Student: The target residue that catches my eye is a tryptophan, exposed on a strand with Thr, Leu and acidic neighbours around it. It belongs to an OB-fold nucleic acid binding domain-containing protein from Paracoccus, and the binder is a nanobody. Here are the sequences, each numbered straight along its chain rather than by an antibody scheme.
Target: MLYCPLPGRRRHPLHAPADTGAGDWSGFEDELTSLDATITDLALSGRNPSLQVRARDGLNWTIELVSRDRMLSAGLTERLAAPGDAVSVTGRLSRNTSDTHIKALRLTIAGRAFELFPEELAEG
Starting nanobody: QVQLVESGGGLVQAGGSLRLSCAASGRTDSIQTVGWFRQAPGKEREIVGAINLSAGLMYYADSVRGRVTISRDYAQNTVYLQMNSLKPEDTAVYYCAADVDRTSRLKKSFKEYDYWGQGTQVTVSS

Backbone model:
Amino acid sequence: MLYCPLPGRRRHPLHAPADTGAGDWSGFEDELTSLDATITDLALSGRNPSLQVRARDGLNWTIELVSRDRMLSAGLTERLAAPGDAVSVTGRLSRNTSDTHIKALRLTIAGRAFELFPEELAEG
Amino acid sequence: QVQLVESGGGLVQAGGSLRLSCAASGRTDSIQTVGWFRQAPGKEREIVGAINLSAGLMYYADSVRGRVTISRDYAQNTVYLQMNSLKPEDTAVYYCAADVDRTSRLKKSFKEYDYWGQGTQVTVSS
Repeated sequence: MLYCPLPGRRRHPLHAPADTGAGDWSGFEDELTSLDATITDLALSGRNPSLQVRARDGLNWTIELVSRDRMLSAGLTERLAAPGDAVSVTGRLSRNTSDTHIKALRLTIAGRAFELFPEELAEG
Repeated sequence: QVQLVESGGGLVQAGGSLRLSCAASGRTDSIQTVGWFRQAPGKEREIVGAINLSAGLMYYADSVRGRVTISRDYAQNTVYLQMNSLKPEDTAVYYCAADVDRTSRLKKSFKEYDYWGQGTQVTVSS
């Protein structure tokens, strides 16, 4: 069973709660995909850290990040990224093909790599 | 309607690098996906990686992930496969293939690509 809709009570996507280190990969493809893009916005504080990026075709993509603790462990802070920066994302695409959404395992910004889920990439 | 020509193959020693080129001509604006495939003697043709030309989404097979990079020269309608840290098991004929289907999906088998190049030989010696 690749995903399990909960009976009855939930009305929102299966996202990890704030402050968890565990990833919720339900709703994402198993295959790793990479995207090169430009950062348009950053939301690194708060419950659901993310980047907005513009791909080559002019469409915006949402890059789902990780908890604040995992970002600090990976060395990713707001001082290291800004709108206009080139970014390379490796992660898993949303299975909803009309949803331009990648849950990131790795980011490369200005030549600097940030491993958000190193345990997931080791299974390679 | 679409023609593909690979180049850049050759003999290289293990640990070395090689860049393959896939030059496209004809109705190149119809191409949605370019895939790189390889076939070693006695083996089935296998995907190496693919790029969606609109968004730039990329896929790499696990056997080459971290050692290969696909890139595109938009001005010359050329897709490149940069291969590093080459191993003798990378020895194969390498093919580029194009798909004009307007889906952006990269998880397509070689049977779903309709346009193919002639192939270029890569030989990695120990």

Tutor: That tryptophan is the target's Trp61. In the starting model, the binder's Leu57, in the CDR2 loop, packs on it and on the target's Thr33 and Leu35. Keep one caution in mind: every structure and every binding effect we discuss comes from a prediction model, and none was measured in a laboratory.

Student: Start beside that leucine. Ala55, also in CDR2, only lightly brushes the target's Leu35, Ala55, Arg56 and Asp57. Does A55Y weaken binding?

Tutor: Yes, by a wide margin, in the prediction. The model finds no reliable placement for the mutant, so there are no new contacts to read. Tyrosine's bulk is probably too much for this spot. The starting design remains the parent.

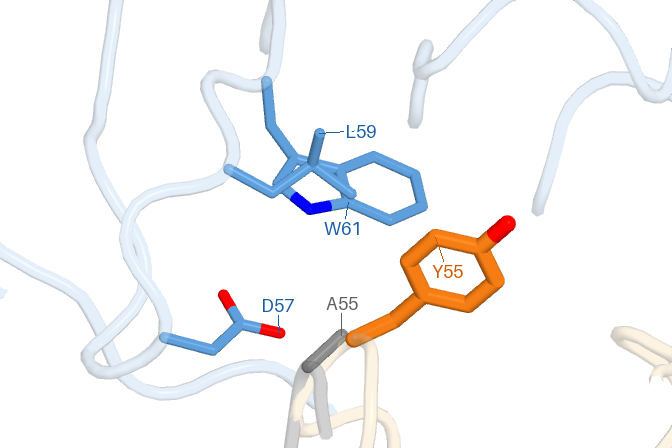
A55Y, with the old side chain in gray, the new one in orange and the target's Asp57, Leu59 and Trp61 in blue. Here and below, any dashes link polar atoms that lie close in one sampled model; a bond that most other predictions lack is treated as absent in the text.

Student: Now Leu57 itself, which packs on the target's Thr33, Leu35 and Trp61. Where does the L57I mutant stand relative to the parent in binding the target?

Tutor: Far behind it, as predicted. Again the model settles on no dependable pose. Isoleucine is just as greasy and about the same size, so the contacts don't explain the drop; the different branching of the side chain may matter. The parent is unchanged.

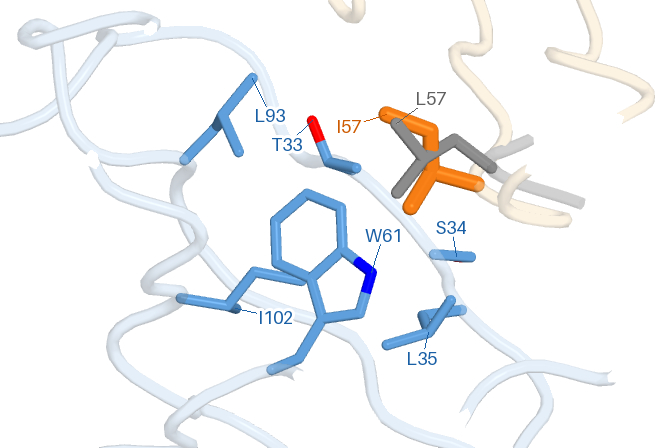
L57I, shown with the target's Thr33, Ser34, Leu35, Trp61, Leu93 and Ile102.

Student: Over to CDR3. Lys108 makes no steady contact, although the target's Glu29 and Glu31 are in the area. Is K108Y affinity-enhancing, affinity-reducing or neutral?

Tutor: Affinity-enhancing, and the predicted gain is large. Tyr108 hydrogen-bonds to the target's Glu29 and packs on Glu29 and Glu31. The pose shifts too: the binder's Arg105 now packs on the target's Leu93 and hydrogen-bonds to the backbone of Ser94, while Met58 stops packing on Ser34 and Lys107 on Glu31. Tyrosine probably helps by offering both a ring and a polar group. This mutant becomes the parent.

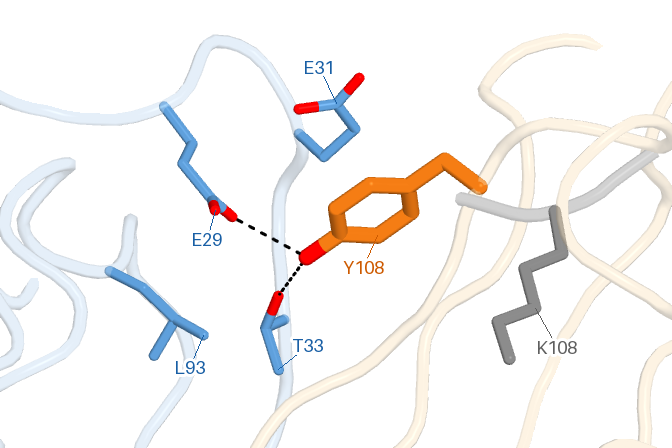
K108Y, shown with the target's Glu29, Glu31, Thr33 and Leu93.

Student: Nearby in CDR3, the new parent's Leu106 packs on the target's Thr33. How would you classify the effect of L106I on interface affinity: enhancing, neutral or detrimental?

Tutor: Neutral, according to the prediction. Ile106 touches Thr33 only lightly, and the binder's Arg72 now lies near the target's Arg56, a pairing of like charges. Swapping one greasy side chain for another of similar size probably changes little here. The K108Y design stays the parent.

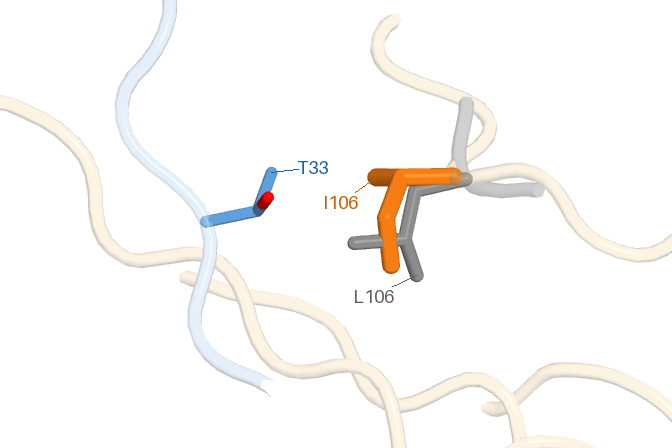
L106I, shown with the target's Thr33.

Student: Back to Ala55 and its light contacts with the target's Leu35, Ala55, Arg56 and Asp57. Asparagine is smaller than tyrosine. Does A55N weaken binding?

Tutor: Yes, severely, in the model's estimate, and no trustworthy pose emerges. Since asparagine is only moderately larger than alanine, its polarity may be what fits poorly. The parent stands.

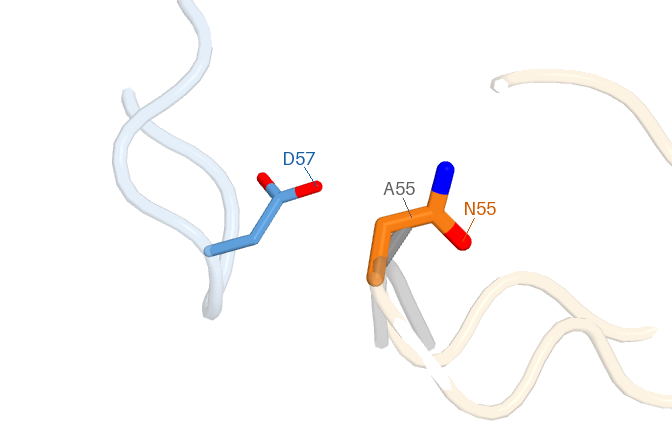
A55N, laid onto the earlier design's pose, with the target's Asp57.

Student: Next is Tyr59, at the end of the CDR2 stretch we've been discussing, which packs on the target's Glu31. Where does Y59F stand relative to the parent?

Tutor: Level with it, by prediction. Phe59 still packs on Glu31, and the binder's Arg72 again comes near the target's Arg56. The mutation removes only the hydroxyl, so that group is probably dispensable. We keep the parent.

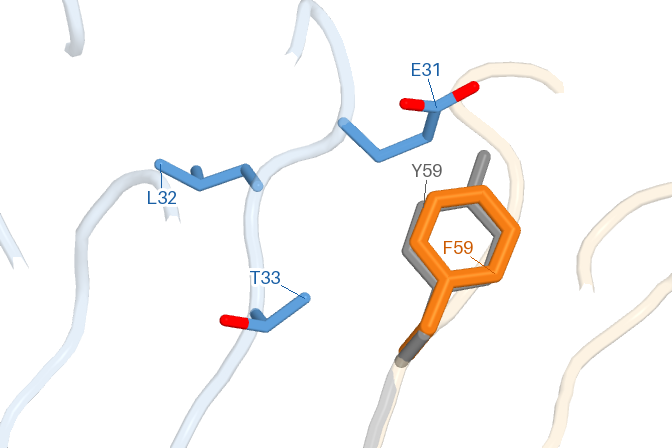
Y59F, shown with the target's Glu31, Leu32 and Thr33.

Student: Gly56, in the middle of CDR2, has only slight contact with the target's Ser34 and Leu35. Is G56D affinity-enhancing, affinity-reducing or neutral?

Tutor: Affinity-reducing, the model predicts, though less drastically than the worst mutants so far. Asp56 finds no steady contact and the pose shifts. Leu57 stops packing on the target's Trp61, and the framework residue Tyr74 loses its hydrogen bond to Arg56. Glycine has no side chain, so adding one may disturb the loop's fit. The parent holds.

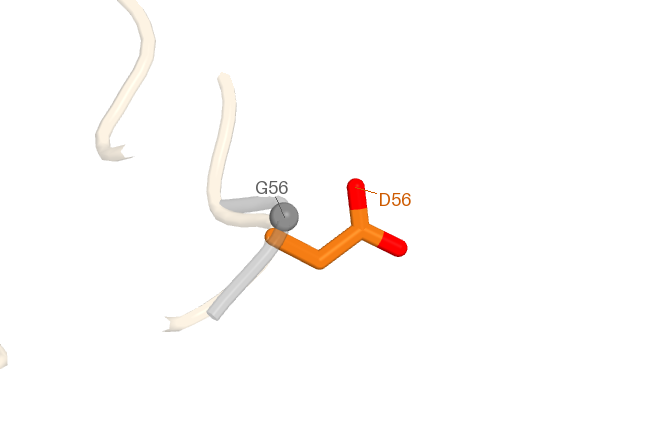
G56D, with the old binder laid onto the new pose and no target residue close enough to be drawn.

Student: Tyr59 again, with its packing on the target's Glu31. Is Y59Q enhancing, neutral or detrimental for interface affinity?

Tutor: Detrimental, with a large predicted loss and no convincing pose. Glutamine is polar but has no ring. As phenylalanine was tolerated, the aromatic ring is probably what counts. The parent is still the K108Y design.

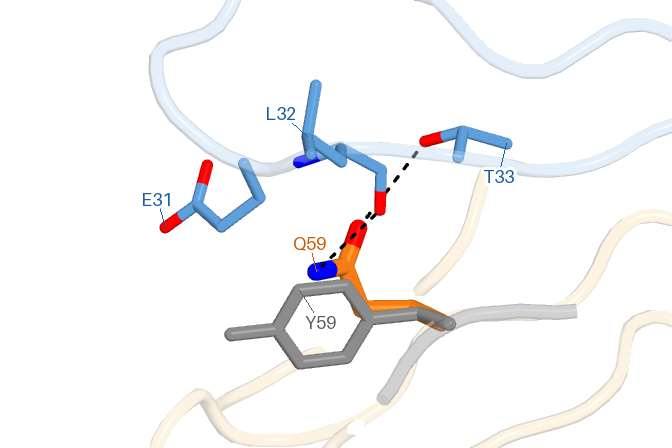
Y59Q, shown with the target's Glu31, Leu32 and Thr33.

Student: In CDR3, Ser104 lightly touches the target's Leu59 and Trp61. Does S104N weaken binding?

Tutor: No, the prediction is that it strengthens it. Asn104 hydrogen-bonds to the backbone of the target's Thr97, an interaction its longer polar side chain probably makes possible. Elsewhere, Ser54 gains a hydrogen bond to Asp57 and Arg105 one to the backbone of Asn96, although Arg105 gives up its salt bridge with Glu29 and Arg72 sits near the like-charged Arg56. The parent now carries K108Y and S104N.

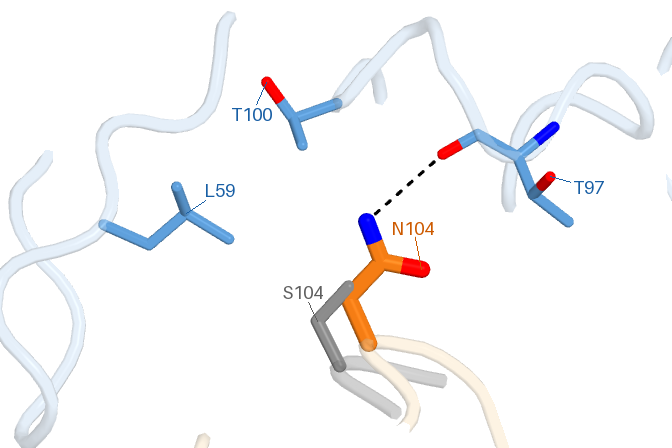
S104N, shown with the target's Leu59, Thr97 and Thr100.

Student: Lys111, further along CDR3, has no steady target contact. Where does K111E stand relative to this parent?

Tutor: Level, as far as the model can tell. Glu111 makes no steady contact either, so even a reversed charge probably has little to act on there. The parent is retained.

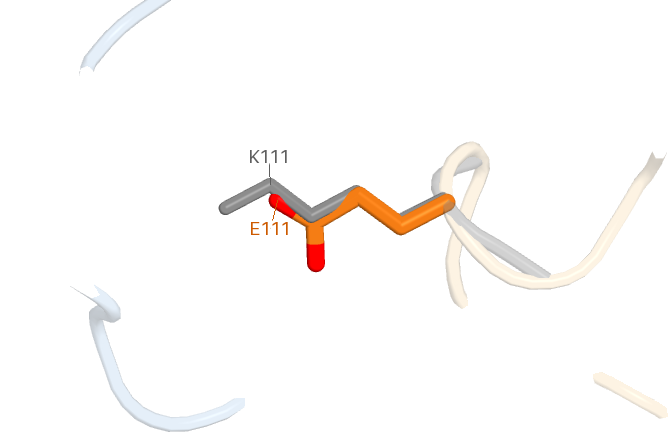
K111E, with the old binder laid onto the new pose and no target residue close enough to be drawn.

Student: Leu57 now packs on the target's Leu93 as well as Thr33, Leu35 and Trp61. Is L57H affinity-enhancing, affinity-reducing or neutral?

Tutor: Strongly affinity-reducing, by prediction, with no confident placement. Histidine is more polar than leucine, which probably suits this largely greasy patch badly. The parent remains.

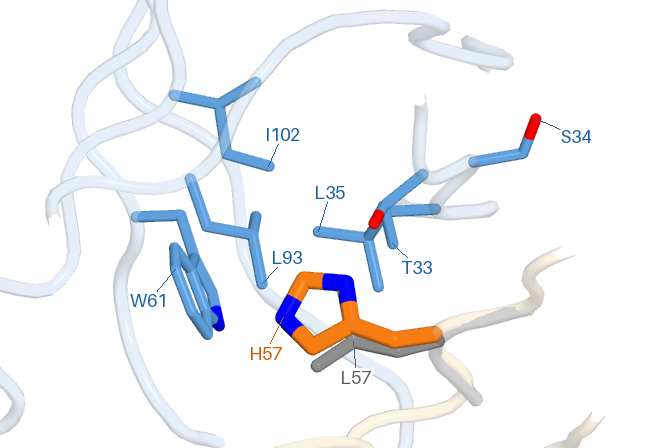
L57H, laid onto the earlier design's pose, with the target's Thr33, Ser34, Leu35, Trp61, Leu93 and Ile102.

Student: Arg105 in CDR3 looks busy. It packs on the target's Leu93 and Thr97 and hydrogen-bonds to the backbone of Ser94, Asn96 and Asp99. What does R105Y do to interface affinity: enhance it, leave it or harm it?

Tutor: It is detrimental, and heavily so in the prediction, which offers no pose to rely on. Tyrosine has far less hydrogen-bonding capacity than arginine, so it probably can't replace that set of bonds. We stay with the parent.

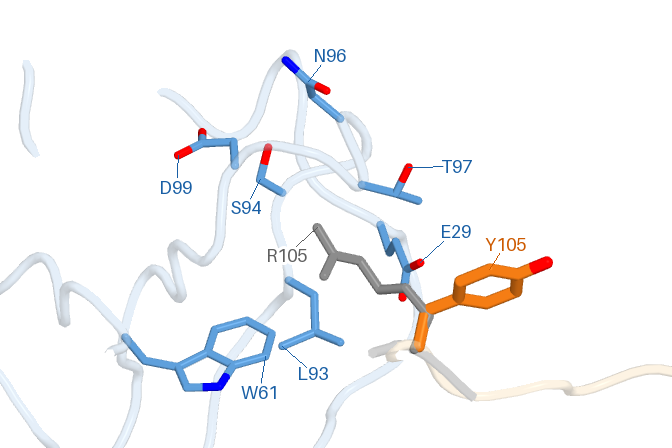
R105Y, laid onto the earlier design's pose, with the target's Glu29, Trp61, Leu93, Ser94, Asn96, Thr97 and Asp99.

Student: Here is a double mutant, Q32N + Y108K. Gln32, in CDR1, has no steady target contact, while Tyr108 hydrogen-bonds to Glu29 and packs on Glu29 and Glu31. Does the pair weaken binding?

Tutor: Yes, the model expects a plain loss. Neither Asn32 nor Lys108 makes steady contact. Met58 packs on the target's Ser34 again, but Ser54 loses its bond to Asp57, Leu57 its packing on Leu93, and Asn104 its bond to the Thr97 backbone. The missing tyrosine ring is a likely factor, given the earlier K108Y result, but this pair alone can't divide the blame. The parent is kept.

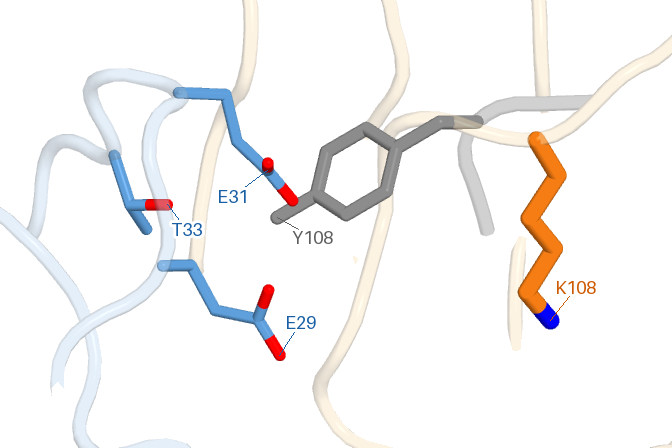
Y108K, shown with the target's Glu29, Glu31 and Thr33.

Student: Another pair, both in CDR2: S54V + G56R. Ser54 hydrogen-bonds to the target's Asp57, and Gly56 grazes Ser34, Leu35, Asp36 and Arg56. Where does this mutant stand relative to the parent?

Tutor: Far behind, in the prediction, and without a credible pose. Arg56 on the binder would bring bulk and positive charge near the target's own Arg56, which may contribute, but the two mutations can't be separated. The parent carries on.

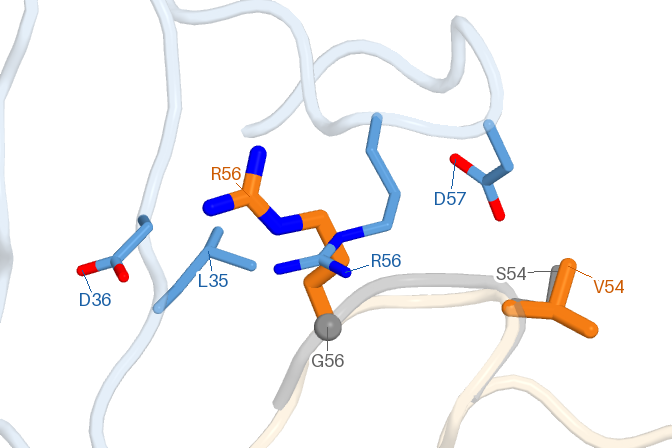
G56R and S54V, laid onto the earlier design's pose, with the target's Leu35, Asp36, Arg56 and Asp57.

Student: Tyr59 packs on an acidic residue, the target's Glu31, so a positive charge sounds tempting. Is Y59R affinity-enhancing, affinity-reducing or neutral?

Tutor: Affinity-reducing, and by a lot, the model predicts. Arg59 does still pack on Glu31, but Tyr108 no longer does. Opposite charge evidently isn't enough in the model; the lost aromatic ring is the likelier reason. The parent is unchanged.

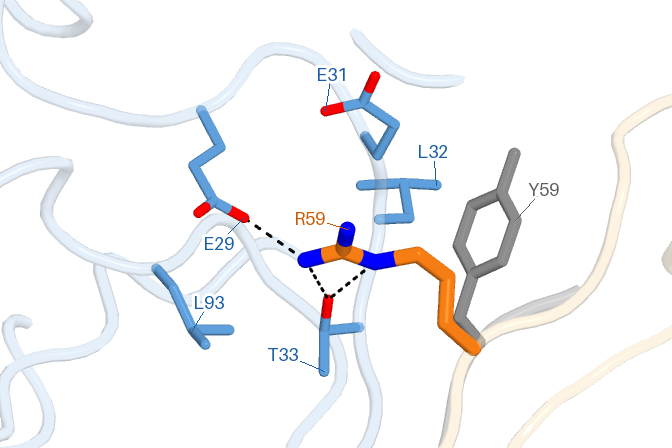
Y59R, shown with the target's Glu29, Glu31, Leu32, Thr33 and Leu93.

Student: A third pair in CDR2: A55V + M58Y. Ala55 has its usual light contacts with Leu35, Ala55, Arg56 and Asp57, and Met58 shares a backbone-to-backbone hydrogen bond with the target's Ser34. How do you classify the effect on interface affinity?

Tutor: Enhancing, by prediction. Val55 packs on the target's Trp61 and gains a backbone-to-backbone bond with Arg56. Tyr58 keeps its bond with Ser34, packs on Ser34 and Asp36, and hydrogen-bonds to Asp36 and Ser88. Gly56 and Ser54 also form backbone-to-backbone bonds, with Asp36 and Asp57, in place of Ser54's earlier bond to Asp57. Tyrosine's ring and polar group probably suit this mixed surface, but the gain belongs to the pair. The parent now has K108Y, S104N, A55V and M58Y.

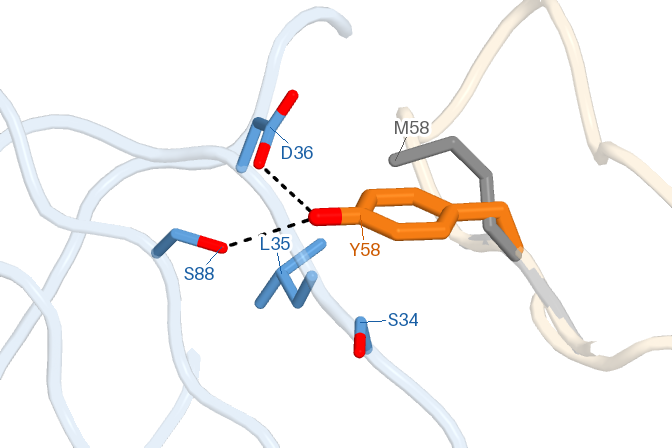
M58Y, shown with the target's Ser34, Leu35, Asp36 and Ser88.

Student: And G56L + R105Y? Gly56 has that backbone bond with the target's Asp36, and Arg105 still packs on Leu93 and Thr97 and bonds to the backbone of Ser94, Asn96 and Asp99. Does this double mutant weaken binding?

Tutor: Yes, greatly, according to the model. Leu56 keeps the backbone bond and packs on the target's Arg56. Tyr105 packs on Trp61 and Thr97 but loses arginine's backbone bonds, a probable cause given R105Y's earlier result. Tyr59 gains packing on Thr33, yet Val55 loses its bond with Arg56, and Leu57 its packing on Thr33 and Trp61. G56L's own share is unknown. The parent is not replaced.

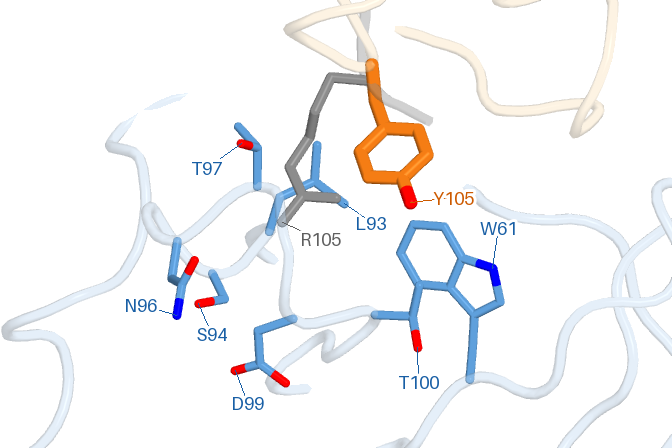
R105Y, shown with the target's Trp61, Leu93, Ser94, Asn96, Thr97, Asp99 and Thr100.

Student: So which design comes out on top?

Tutor: The parent with K108Y, S104N, A55V and M58Y, predicted to bind far better than the starting nanobody. Whether it truly binds is unknown.
Best design: QVQLVESGGGLVQAGGSLRLSCAASGRTDSIQTVGWFRQAPGKEREIVGAINLSVGLYYYADSVRGRVTISRDYAQNTVYLQMNSLKPEDTAVYYCAADVDRTNRLKYSFKEYDYWGQGTQVTVSS

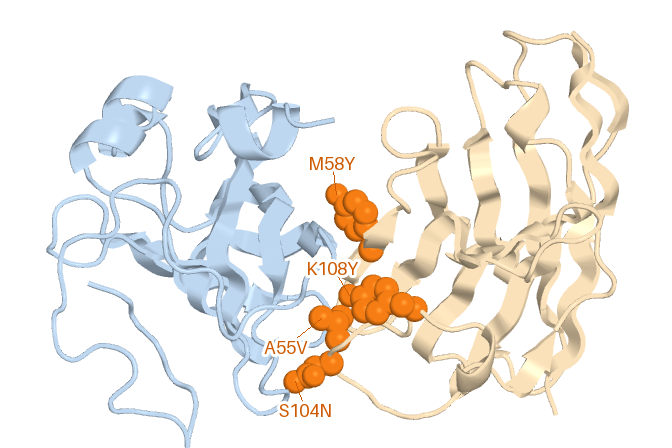
The whole final complex, with the target in pale blue, the binder in pale orange and the side chains that differ from the start as orange spheres.

Student: What does this target want from a binder, then?

Tutor: The predictions favor a greasy centre with polar, aromatic surroundings. At 57, keep leucine, facing the target's Thr33, Leu35, Trp61 and Leu93; isoleucine and histidine both fare far worse. At 55, stay small or modest and nonpolar: tyrosine and asparagine fail, while valine is accepted alongside M58Y. At 56, glycine looks safest. Aspartate alone costs affinity, and arginine and leucine appear only in losing pairs.

Position 59 needs an aromatic ring, with or without its hydroxyl, and tyrosine suits 108, near the target's Glu29 and Glu31. Don't count on positive charge alone to satisfy those acids. Tyrosine at 58 looks promising, though it was tested only together with A55V. At 105, keep arginine for the backbone of Ser94, Asn96 and Asp99, and at 104 favor asparagine, which reaches the backbone of Thr97. Positions without steady contact, such as 111, offer little to gain by the one swap tried there.